# Antibody design against a GreA/GreB domain protein

The target is the transcription elongation factor GreA/GreB C-terminal domain-containing protein from Candidatus Omnitrophota.

Target sequence: MCIIKKSDYRRIKELIIGYEAGSFPDRQTKKRILFLKEKLNKAKKVDDASLGLVDIVYLNSAVRFKNISTAEEKEYLFVIPKIECKELGRVSVLSNLGIALLGHKKGDTVEVKEFDGSKYSVQILKIQPTSELWIKRLEQYI

Starting antibody Fv, with heavy (HC) and light (LC) chains each numbered sequentially: VH: EVQLVESGGGLVQPGGSLRLSCAASGFTFSSSNMVWVRQAPGKGLEWVAFIMEGGGSTYYADTMKGRFTISRDNSKNTLYLQMNSLRAEDTAVYYCTRDNVETIGLDVWGQGTLVTVSS VL: DIQMTQSPSSLSASVGDRVTITCSASSSVKYVYWYQQKPGKSPKPWIYRTSNLESGVPSRFSGSGSGTDFTLTISSLQPEDFATYYCQHLRLFRWTFGQGTKVEIK

Predicted starting complex, target first:
């Protein structure tokens, strides 16, 4: 069961609409969008204030996770595509990893499917809020 | 003017504890992310810890995890570093520094406070 | 877990010389930051986001680079430039510093 903030739901729906209005989506992006739509449809939508008590992956959260097979830990901030920069630790919420993790809780084990058919599982170790100063700066000036 | 002033350094035995303070003035402390950086004698700079403007998110260098705790009291304009289980390799000058929101770099540094861990 | 390696570790140069300090990252990074530190003093911010001079930094300083290789250049070394220079990378909320390059007067 995935839980999504109502503000995130609205923001992500806007991103989807933008992609569908464009003539650009490749086959892989189209598959990601379809999976994301299904996930949004099934998710429990909660008021943003309710999330103070629930430790879930949301837009602009920093997530530390472990690949189950390799034991390798990574940490990413999940953002809108506009401010994605993997070199700086920011990954799109619309990436395969972002879509898979969105709405899941700390401690969950989540399977990530790549387009080549490969799969791997990650366990969510920690979810932290990000600096609103940094997000505001990035979204306003990029 | 914008200032950061560290205090609380001194001589401590291995296994001991020490709390560093950093008094901030000349800027809105509660709206600023804050960082501790240390420098062992004759060595380079090493990041220790980060705390976000509201205090809800903290990050630590791997070697400090579990021993050090960064905190802040926005009502007193003060940043803290609680250091436990101190070791000889923790001997350093500890700097308090401010994360600049425009450049995302460390723009204001204190003068530092020396911590010596020795028998 | 990106490592930043500076080269050289130290150098001696004469007033007026062109000095170049390099900073190499173990994997691709977006930006580097540079700090100047004089003996007994705290570091000073010097260059941000690879090529932007901090306020008050003389125009003889410049920064450049991309990917894994970055440089700080002093076009004509002055006596007040005697210091140790550190490069720094920031990923998410984790700071990584190079080991420093000490610039000495010959």
């Amino acid at each position: 069961m995935c839980i999504i903030k109502k503000s995130d739901y609205r923001r992500i729906k806007e991103l989807i609409i933008g992609y569908e209005a464009g003539s650009f989506p490749d086959r892989q992006t189209k598959k990601r969008i379809l999976f994301l739509k299904e996930k949004l449809n099934k998710a429990k939508k909660v008021d943003d204030a309710s999330l103070g008590l629930v430790d879930i992956v949301y837009l602009n959260s920093a997530v530390r996770f472990k690949n189950i097979s390799t034991a390798e830990e990574k940490e990413y901030l999940f953002v809108i595509p506009k401010i994605e920069c993997k070199e700086l630790g920011r990954v799109s919420v619309l990436s395969n990893l972002g879509i898979a993790l969105l709405g899941h809780k700390k401690g969950d084990t989540v399977e990530v499917k790549e387009f080549d058919g490969s799969k791997y599982s990650v366990q969510i170790l920690k979810i932290q809020p990000t600096s609103e100063l940094w997000i505001k700066r990035l979204e306003q000036y990029i | 003017e914008v200032q950061l002033v560290e205090s609380g350094g001194g001589l401590v035995q291995p296994g001991g504890s020490l709390r560093l303070s950093c008094a901030a003035s000349g800027f809105t402390f509660s709206s600023s992310n804050m960082v501790w950086v240390r420098q062992a004698p004759g060595k380079g700079l090493e990041w220790v810890a980060f705390i976000m403007e509201g205090g809800g998110s903290t990050y630590y260098a791997d070697t400090m995890k579990g021993r050090f705790t960064i905190s802040r009291d926005n009502s007193k304009n003060t940043l803290y570093l609680q250091m436990n289980s101190l070791r000889a390799e923790d001997t350093a000058v500890y700097y308090c520094t401010r994360d600049n929101v425009e450049t995302i770099g460390l723009d204001v540094w204190g003068q530092g406070t020396l911590v010596t861990v020795s028998s | 877990d990106i490592q930043m390696t500076q080269s050289p570790s130290s150098l001696s140069a004469s007033v007026g010389d062109r000095v170049t300090i390099t900073c190499s990252a173990s994997s691709s990074v977006k930006y580097v930051y540079w700090y100047q530190q004089k003996p007994g003093k705290s570091p000073k911010p010097w260059i941000y986001r690879t090529s932007n001079l901090e306020s008050g930094v003389p125009s003889r300083f410049s920064g450049s680079g991309s990917g894994t290789d970055f440089t700080l250049t002093i076009s004509s070394l002055q006596p007040e430039d005697f210091a140790t220079y550190y490069c720094q990378h920031l990923r998410l909320f984790r700071w990584t510093f190079g080991q420093g390059t000490k610039v000495e007067i010959k």

Every structure and binding effect described here is predicted by computation rather than measured.

## Round 1

Q: LC Phe93 rests against target Thr130, Ser131 and Trp134. What comes of changing this phenylalanine 93 to methionine?

A: The variant ranks far lower than the starting design, which remains the template, meaning the best design so far. No reliable binding pose emerges. This patch may need a rigid aromatic ring that flexible methionine cannot imitate.

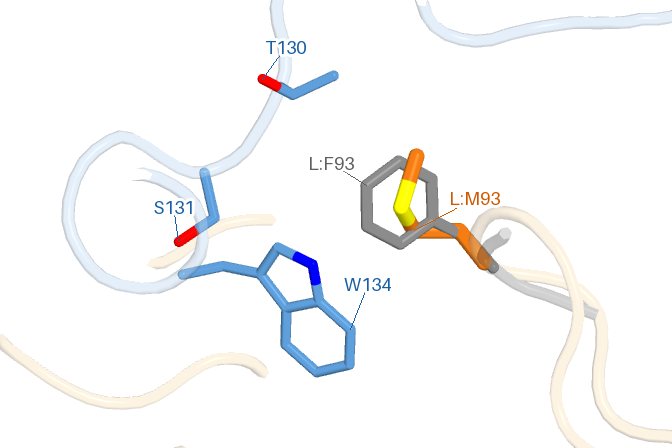
LC phenylalanine 93 (gray) to methionine (orange), with target Thr130, Ser131 and Trp134 (blue). Throughout, dashed lines are the polar contacts of just the one model drawn; only those that persist from model to model count as bonds in the text.

## Round 2

Q: HC Tyr59 lies against target Gln128 and hydrogen-bonds to it, while LC Arg49 has no consistent target contact. How does HC tyrosine 59 to asparagine fare with LC arginine 49 to aspartate?

A: The pair is computed to be strongly unfavorable, and its placement is uncertain. Asparagine may be too short to reach target Gln128, but the LC charge reversal could also be responsible.

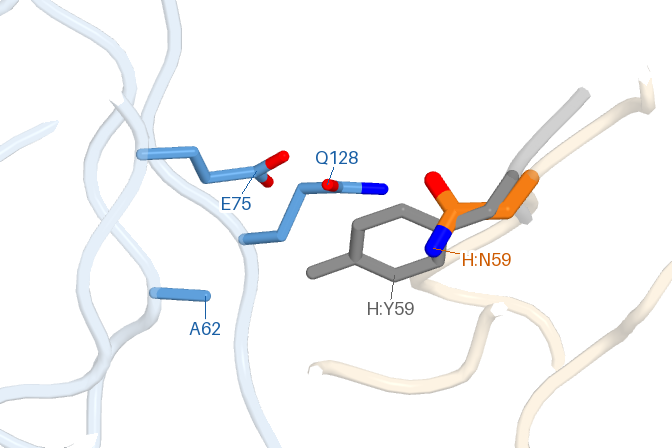
HC tyrosine 59 to asparagine, with target Ala62, Glu75 and Gln128.

## Round 3

Q: LC Arg91 hydrogen-bonds to the target's Glu75 backbone and leans on its Leu88 and Gly89. What about arginine 91 to serine?

A: It ranks far lower, with no dependable pose. Serine probably lacks the length to both reach that backbone and cover the neighboring surface.

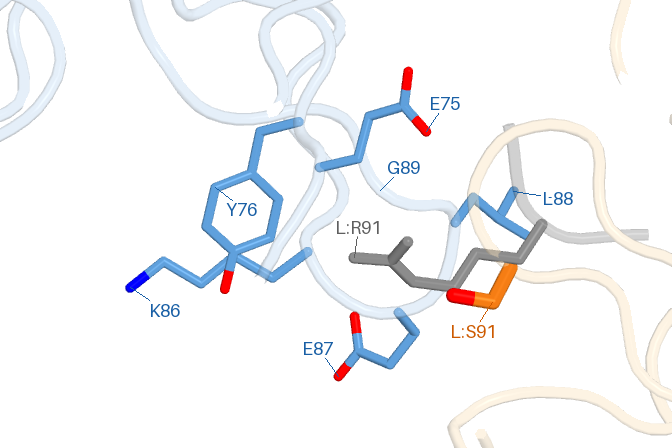
LC arginine 91 to serine, with target Glu75, Leu88 and Gly89.

## Round 4

Q: LC Leu92 nestles against target Glu75, Tyr76 and Leu77, and shares a backbone hydrogen bond with target Leu88. What does leucine 92 to valine do?

A: The change is computed to be very unfavorable, leaving the complex poorly defined. Valine is also hydrophobic, but it is shorter and branches nearer the backbone, so shape likely matters here.

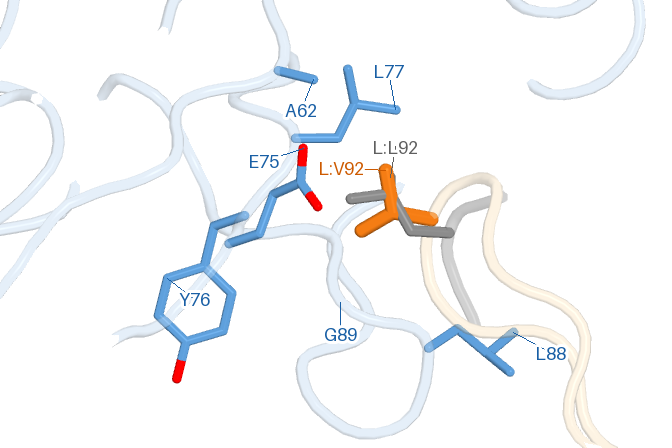
LC leucine 92 to valine, with target Glu75, Tyr76, Leu77 and Leu88.

## Round 5

Q: LC Arg49 has no regular partner on the target. What follows from changing arginine 49 to phenylalanine?

A: The design ranks far lower and cannot be placed with confidence. The contacts do not explain why. This sensitivity cautions against blaming round 2 on HC position 59 alone.

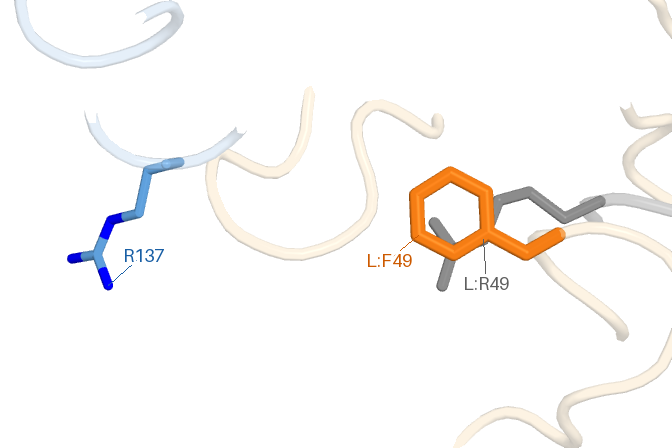
LC arginine 49 to phenylalanine, with target Arg137.

## Round 6

Q: HC Glu53 hydrogen-bonds to target Ser131 and touches target Leu133, while HC Gly54 makes no lasting contact. How do glutamate 53 to aspartate and glycine 54 to aspartate fare together?

A: The pair ranks far higher, and both changes enter the template. HC Asp53 keeps the hydrogen bond but leaves target Leu133, and HC Asp54 settles against target Ser131.

Elsewhere, HC Ser31 gains a backbone hydrogen bond to target Arg137, and HC Met52 meets target Trp134 as HC Ile104 leaves it. HC Glu102 trades its salt bridge with target Arg137 for packing against target Tyr141. HC Lys65 no longer sits near the like charge of target Arg64. The loops may seat better overall, though neither change can be credited alone.

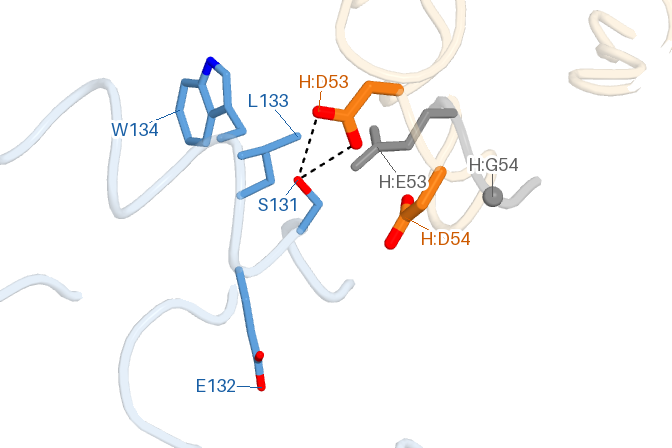
HC glutamate 53 and glycine 54 to aspartates, with target Ser131, Glu132, Leu133 and Trp134.

## Round 7

Q: LC Leu90 only grazes target Leu88. What is the effect of leucine 90 to tyrosine?

A: It is computed to be favorable and joins the template. Tyrosine makes the same marginal contact, so the interface offers no clear explanation. The ring might help support its own loop.

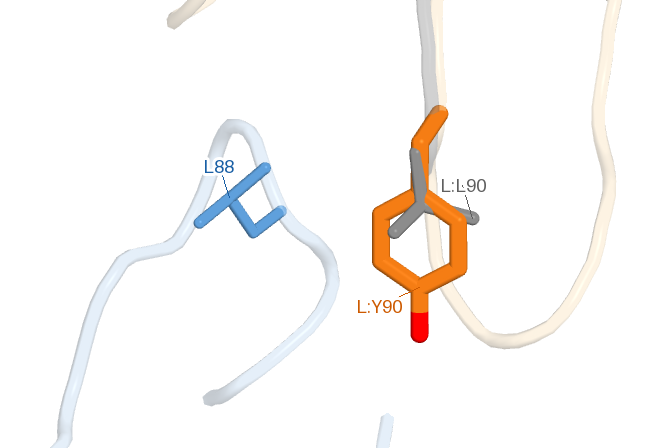
LC leucine 90 to tyrosine, with target Leu88.

## Round 8

Q: LC Lys30 lies along target Cys85 and Leu88. How does lysine 30 to serine compare?

A: It ranks lower than the template. Serine instead contacts target Glu87, hydrogen-bonding through both backbone and side chain. LC Tyr31 picks up target Leu88, while target Tyr141 gains hydrogen bonds from LC Arg49 and the HC Glu102 backbone but loses HC Val101. The added polar contacts apparently do not repay the lost packing.

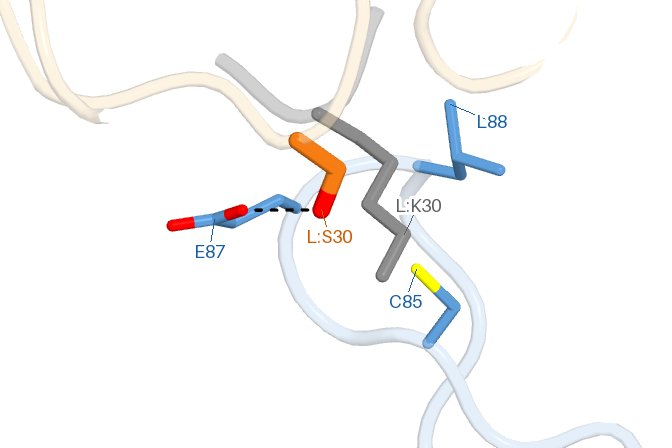
LC lysine 30 to serine, with target Cys85, Glu87 and Leu88.

## Round 9

Q: LC Leu92 still contacts target Glu75, Tyr76, Leu77 and the Leu88 backbone. What about leucine 92 to tyrosine?

A: This is computed to be strongly unfavorable, and no trustworthy pose results. The long, flat ring may fit poorly where leucine sits.

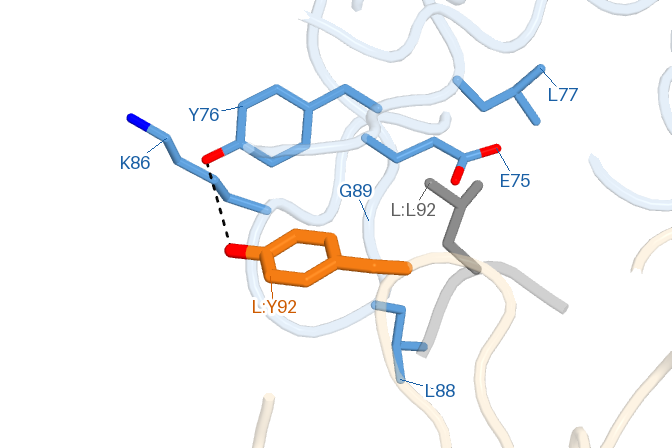
LC leucine 92 to tyrosine, with target Glu75, Tyr76, Leu77 and Leu88.

## Round 10

Q: HC Asp53 hydrogen-bonds to target Ser131. What happens on changing aspartate 53 to valine?

A: The variant ranks lower. Valine touches target Leu133, but its side chain cannot hydrogen-bond. HC Val101 also loses target Arg137 and Tyr141, although the HC Glu102 backbone gains a hydrogen bond to the latter. Since glutamate and aspartate both bond to target Ser131, this position probably benefits from a hydrogen-bond acceptor.

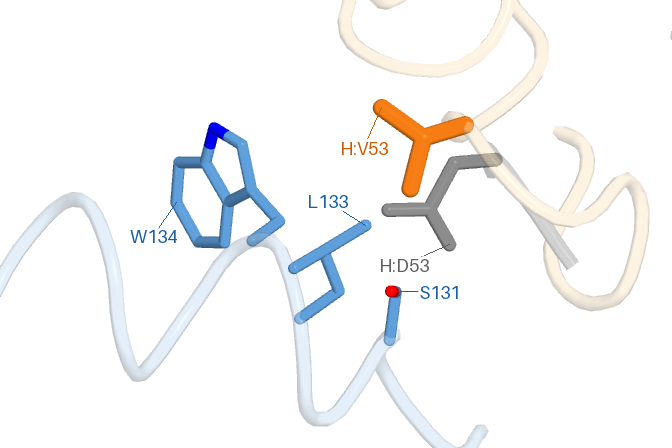
HC aspartate 53 to valine, with target Ser131, Leu133 and Trp134.

## Round 11

Q: HC Ile104 just brushes target Leu88, and LC Leu92 sits on the target's Glu75 to Leu77 strand. What of HC isoleucine 104 to tyrosine with LC leucine 92 to tryptophan?

A: Together they rank far lower, without a convincing pose. Tryptophan plausibly crowds the strand, but its effect cannot be separated from the HC change.

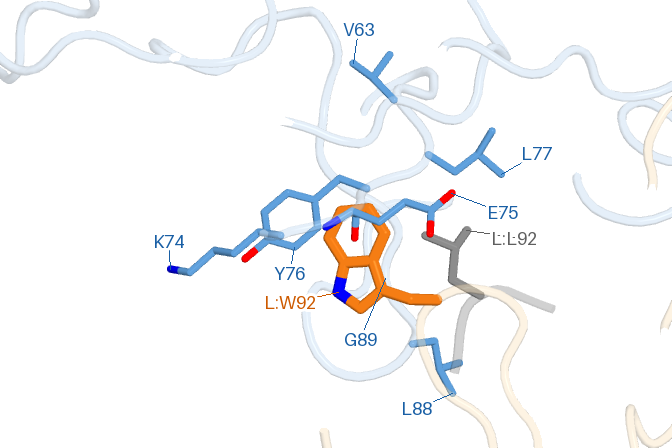
LC leucine 92 to tryptophan, overlaid on the earlier design's pose, with target Glu75, Tyr76, Leu77 and Leu88.

## Round 12

Q: HC Gly56 skims target Pro129, while LC Leu92 holds its strand contacts. How does HC glycine 56 to aspartate do alongside LC leucine 92 to arginine?

A: The combination is computed to be very unfavorable, and its docking is unresolved. A long, charged side chain may not suit leucine's site, and replacing glycine could also strain the HC loop.

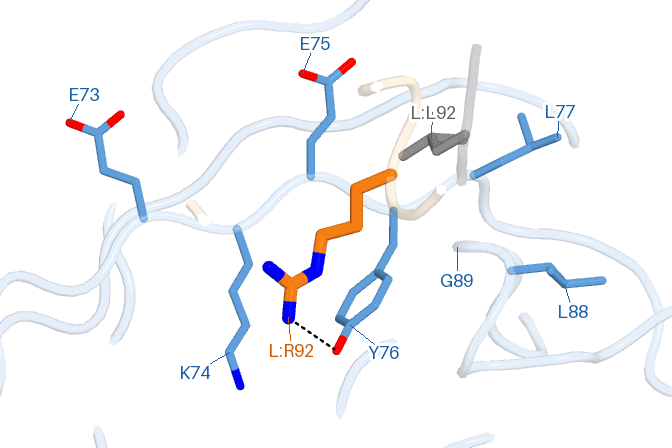
LC leucine 92 to arginine, with target Glu75, Tyr76, Leu77 and Leu88.

## Round 13

Q: HC Ile104 makes only glancing contact with target Leu88. What does isoleucine 104 to glutamate bring?

A: The design ranks higher and becomes the template. Glutamate forms a salt bridge with target Arg90. That pairing likely outweighs a new close approach between two positive residues, LC Arg94 and target Arg64.

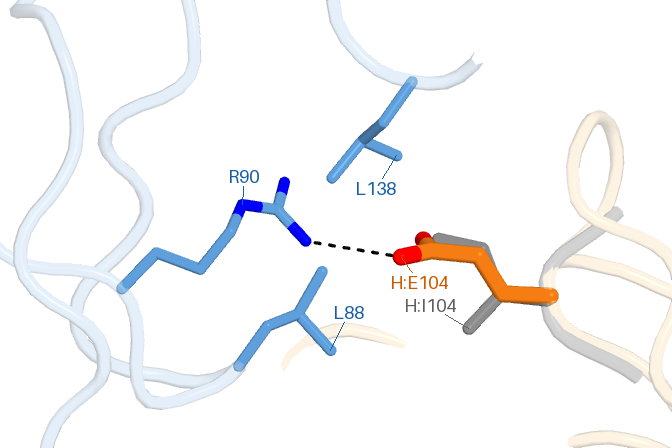
HC isoleucine 104 to glutamate, with target Leu88, Arg90 and Leu138.

## Round 14

Q: HC Ser31 makes a backbone hydrogen bond to target Arg137, and LC Leu92 contacts target Glu75, Tyr76, Leu77 and Leu88. What about HC serine 31 to glutamine with LC leucine 92 to tyrosine?

A: The pair ranks far lower. Both positions keep their backbone hydrogen bonds, and HC Gln31 adds contact with target Leu133. LC Tyr92 meets target Ala62, Leu77, Gly89 and Trp134 but leaves Glu75 and Tyr76, while LC Phe93 loses target Thr130. Given round 9, tyrosine's altered fit is the likelier cause.

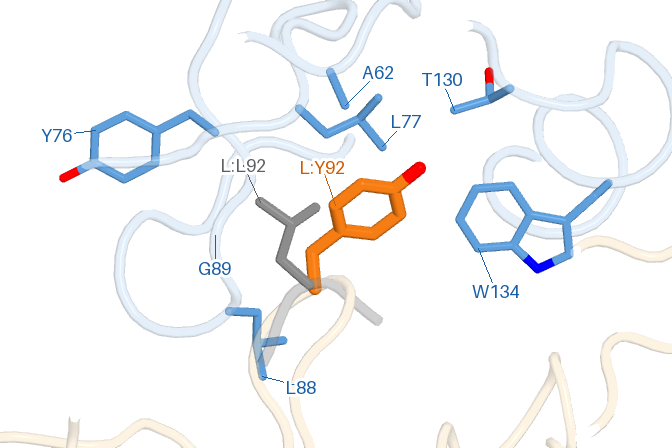
LC leucine 92 to tyrosine, with target Ala62, Leu77, Gly89 and Trp134.

## What the target wants

The best design comes from round 13 and ranks far higher than the start. It carries HC Asp53, Asp54 and Glu104, plus LC Tyr90.

Final sequence: VH: EVQLVESGGGLVQPGGSLRLSCAASGFTFSSSNMVWVRQAPGKGLEWVAFIMDDGGSTYYADTMKGRFTISRDNSKNTLYLQMNSLRAEDTAVYYCTRDNVETEGLDVWGQGTLVTVSS VL: DIQMTQSPSSLSASVGDRVTITCSASSSVKYVYWYQQKPGKSPKPWIYRTSNLESGVPSRFSGSGSGTDFTLTISSLQPEDFATYYCQHYRLFRWTFGQGTKVEIK

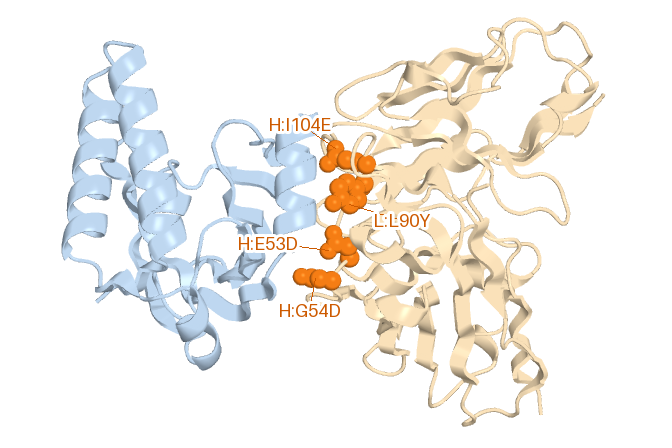
The final complex, with the target pale blue, the binder pale orange and changed side chains as orange spheres.

On the LC, the predictions favor long Arg91 reaching the target's Glu75 backbone, Leu92 fitted against that strand, and aromatic Phe93 beside target Trp134. They also prefer LC Lys30 against target Cys85 and Leu88, and, for unclear reasons, LC Arg49 and Tyr90.

On the HC, they favor acidic side chains: the Asp53 and Asp54 pair at target Ser131, and Glu104 opposite target Arg90. HC Met52, Tyr59 and Val101 supply packing, and LC Arg94 pairs with target Glu75, though none is tested alone.

The predictions argue against reshaping LC Leu92, shortening LC Arg91, removing the ring at LC position 93, or trading the hydrogen bond at HC position 53 for hydrophobic contact.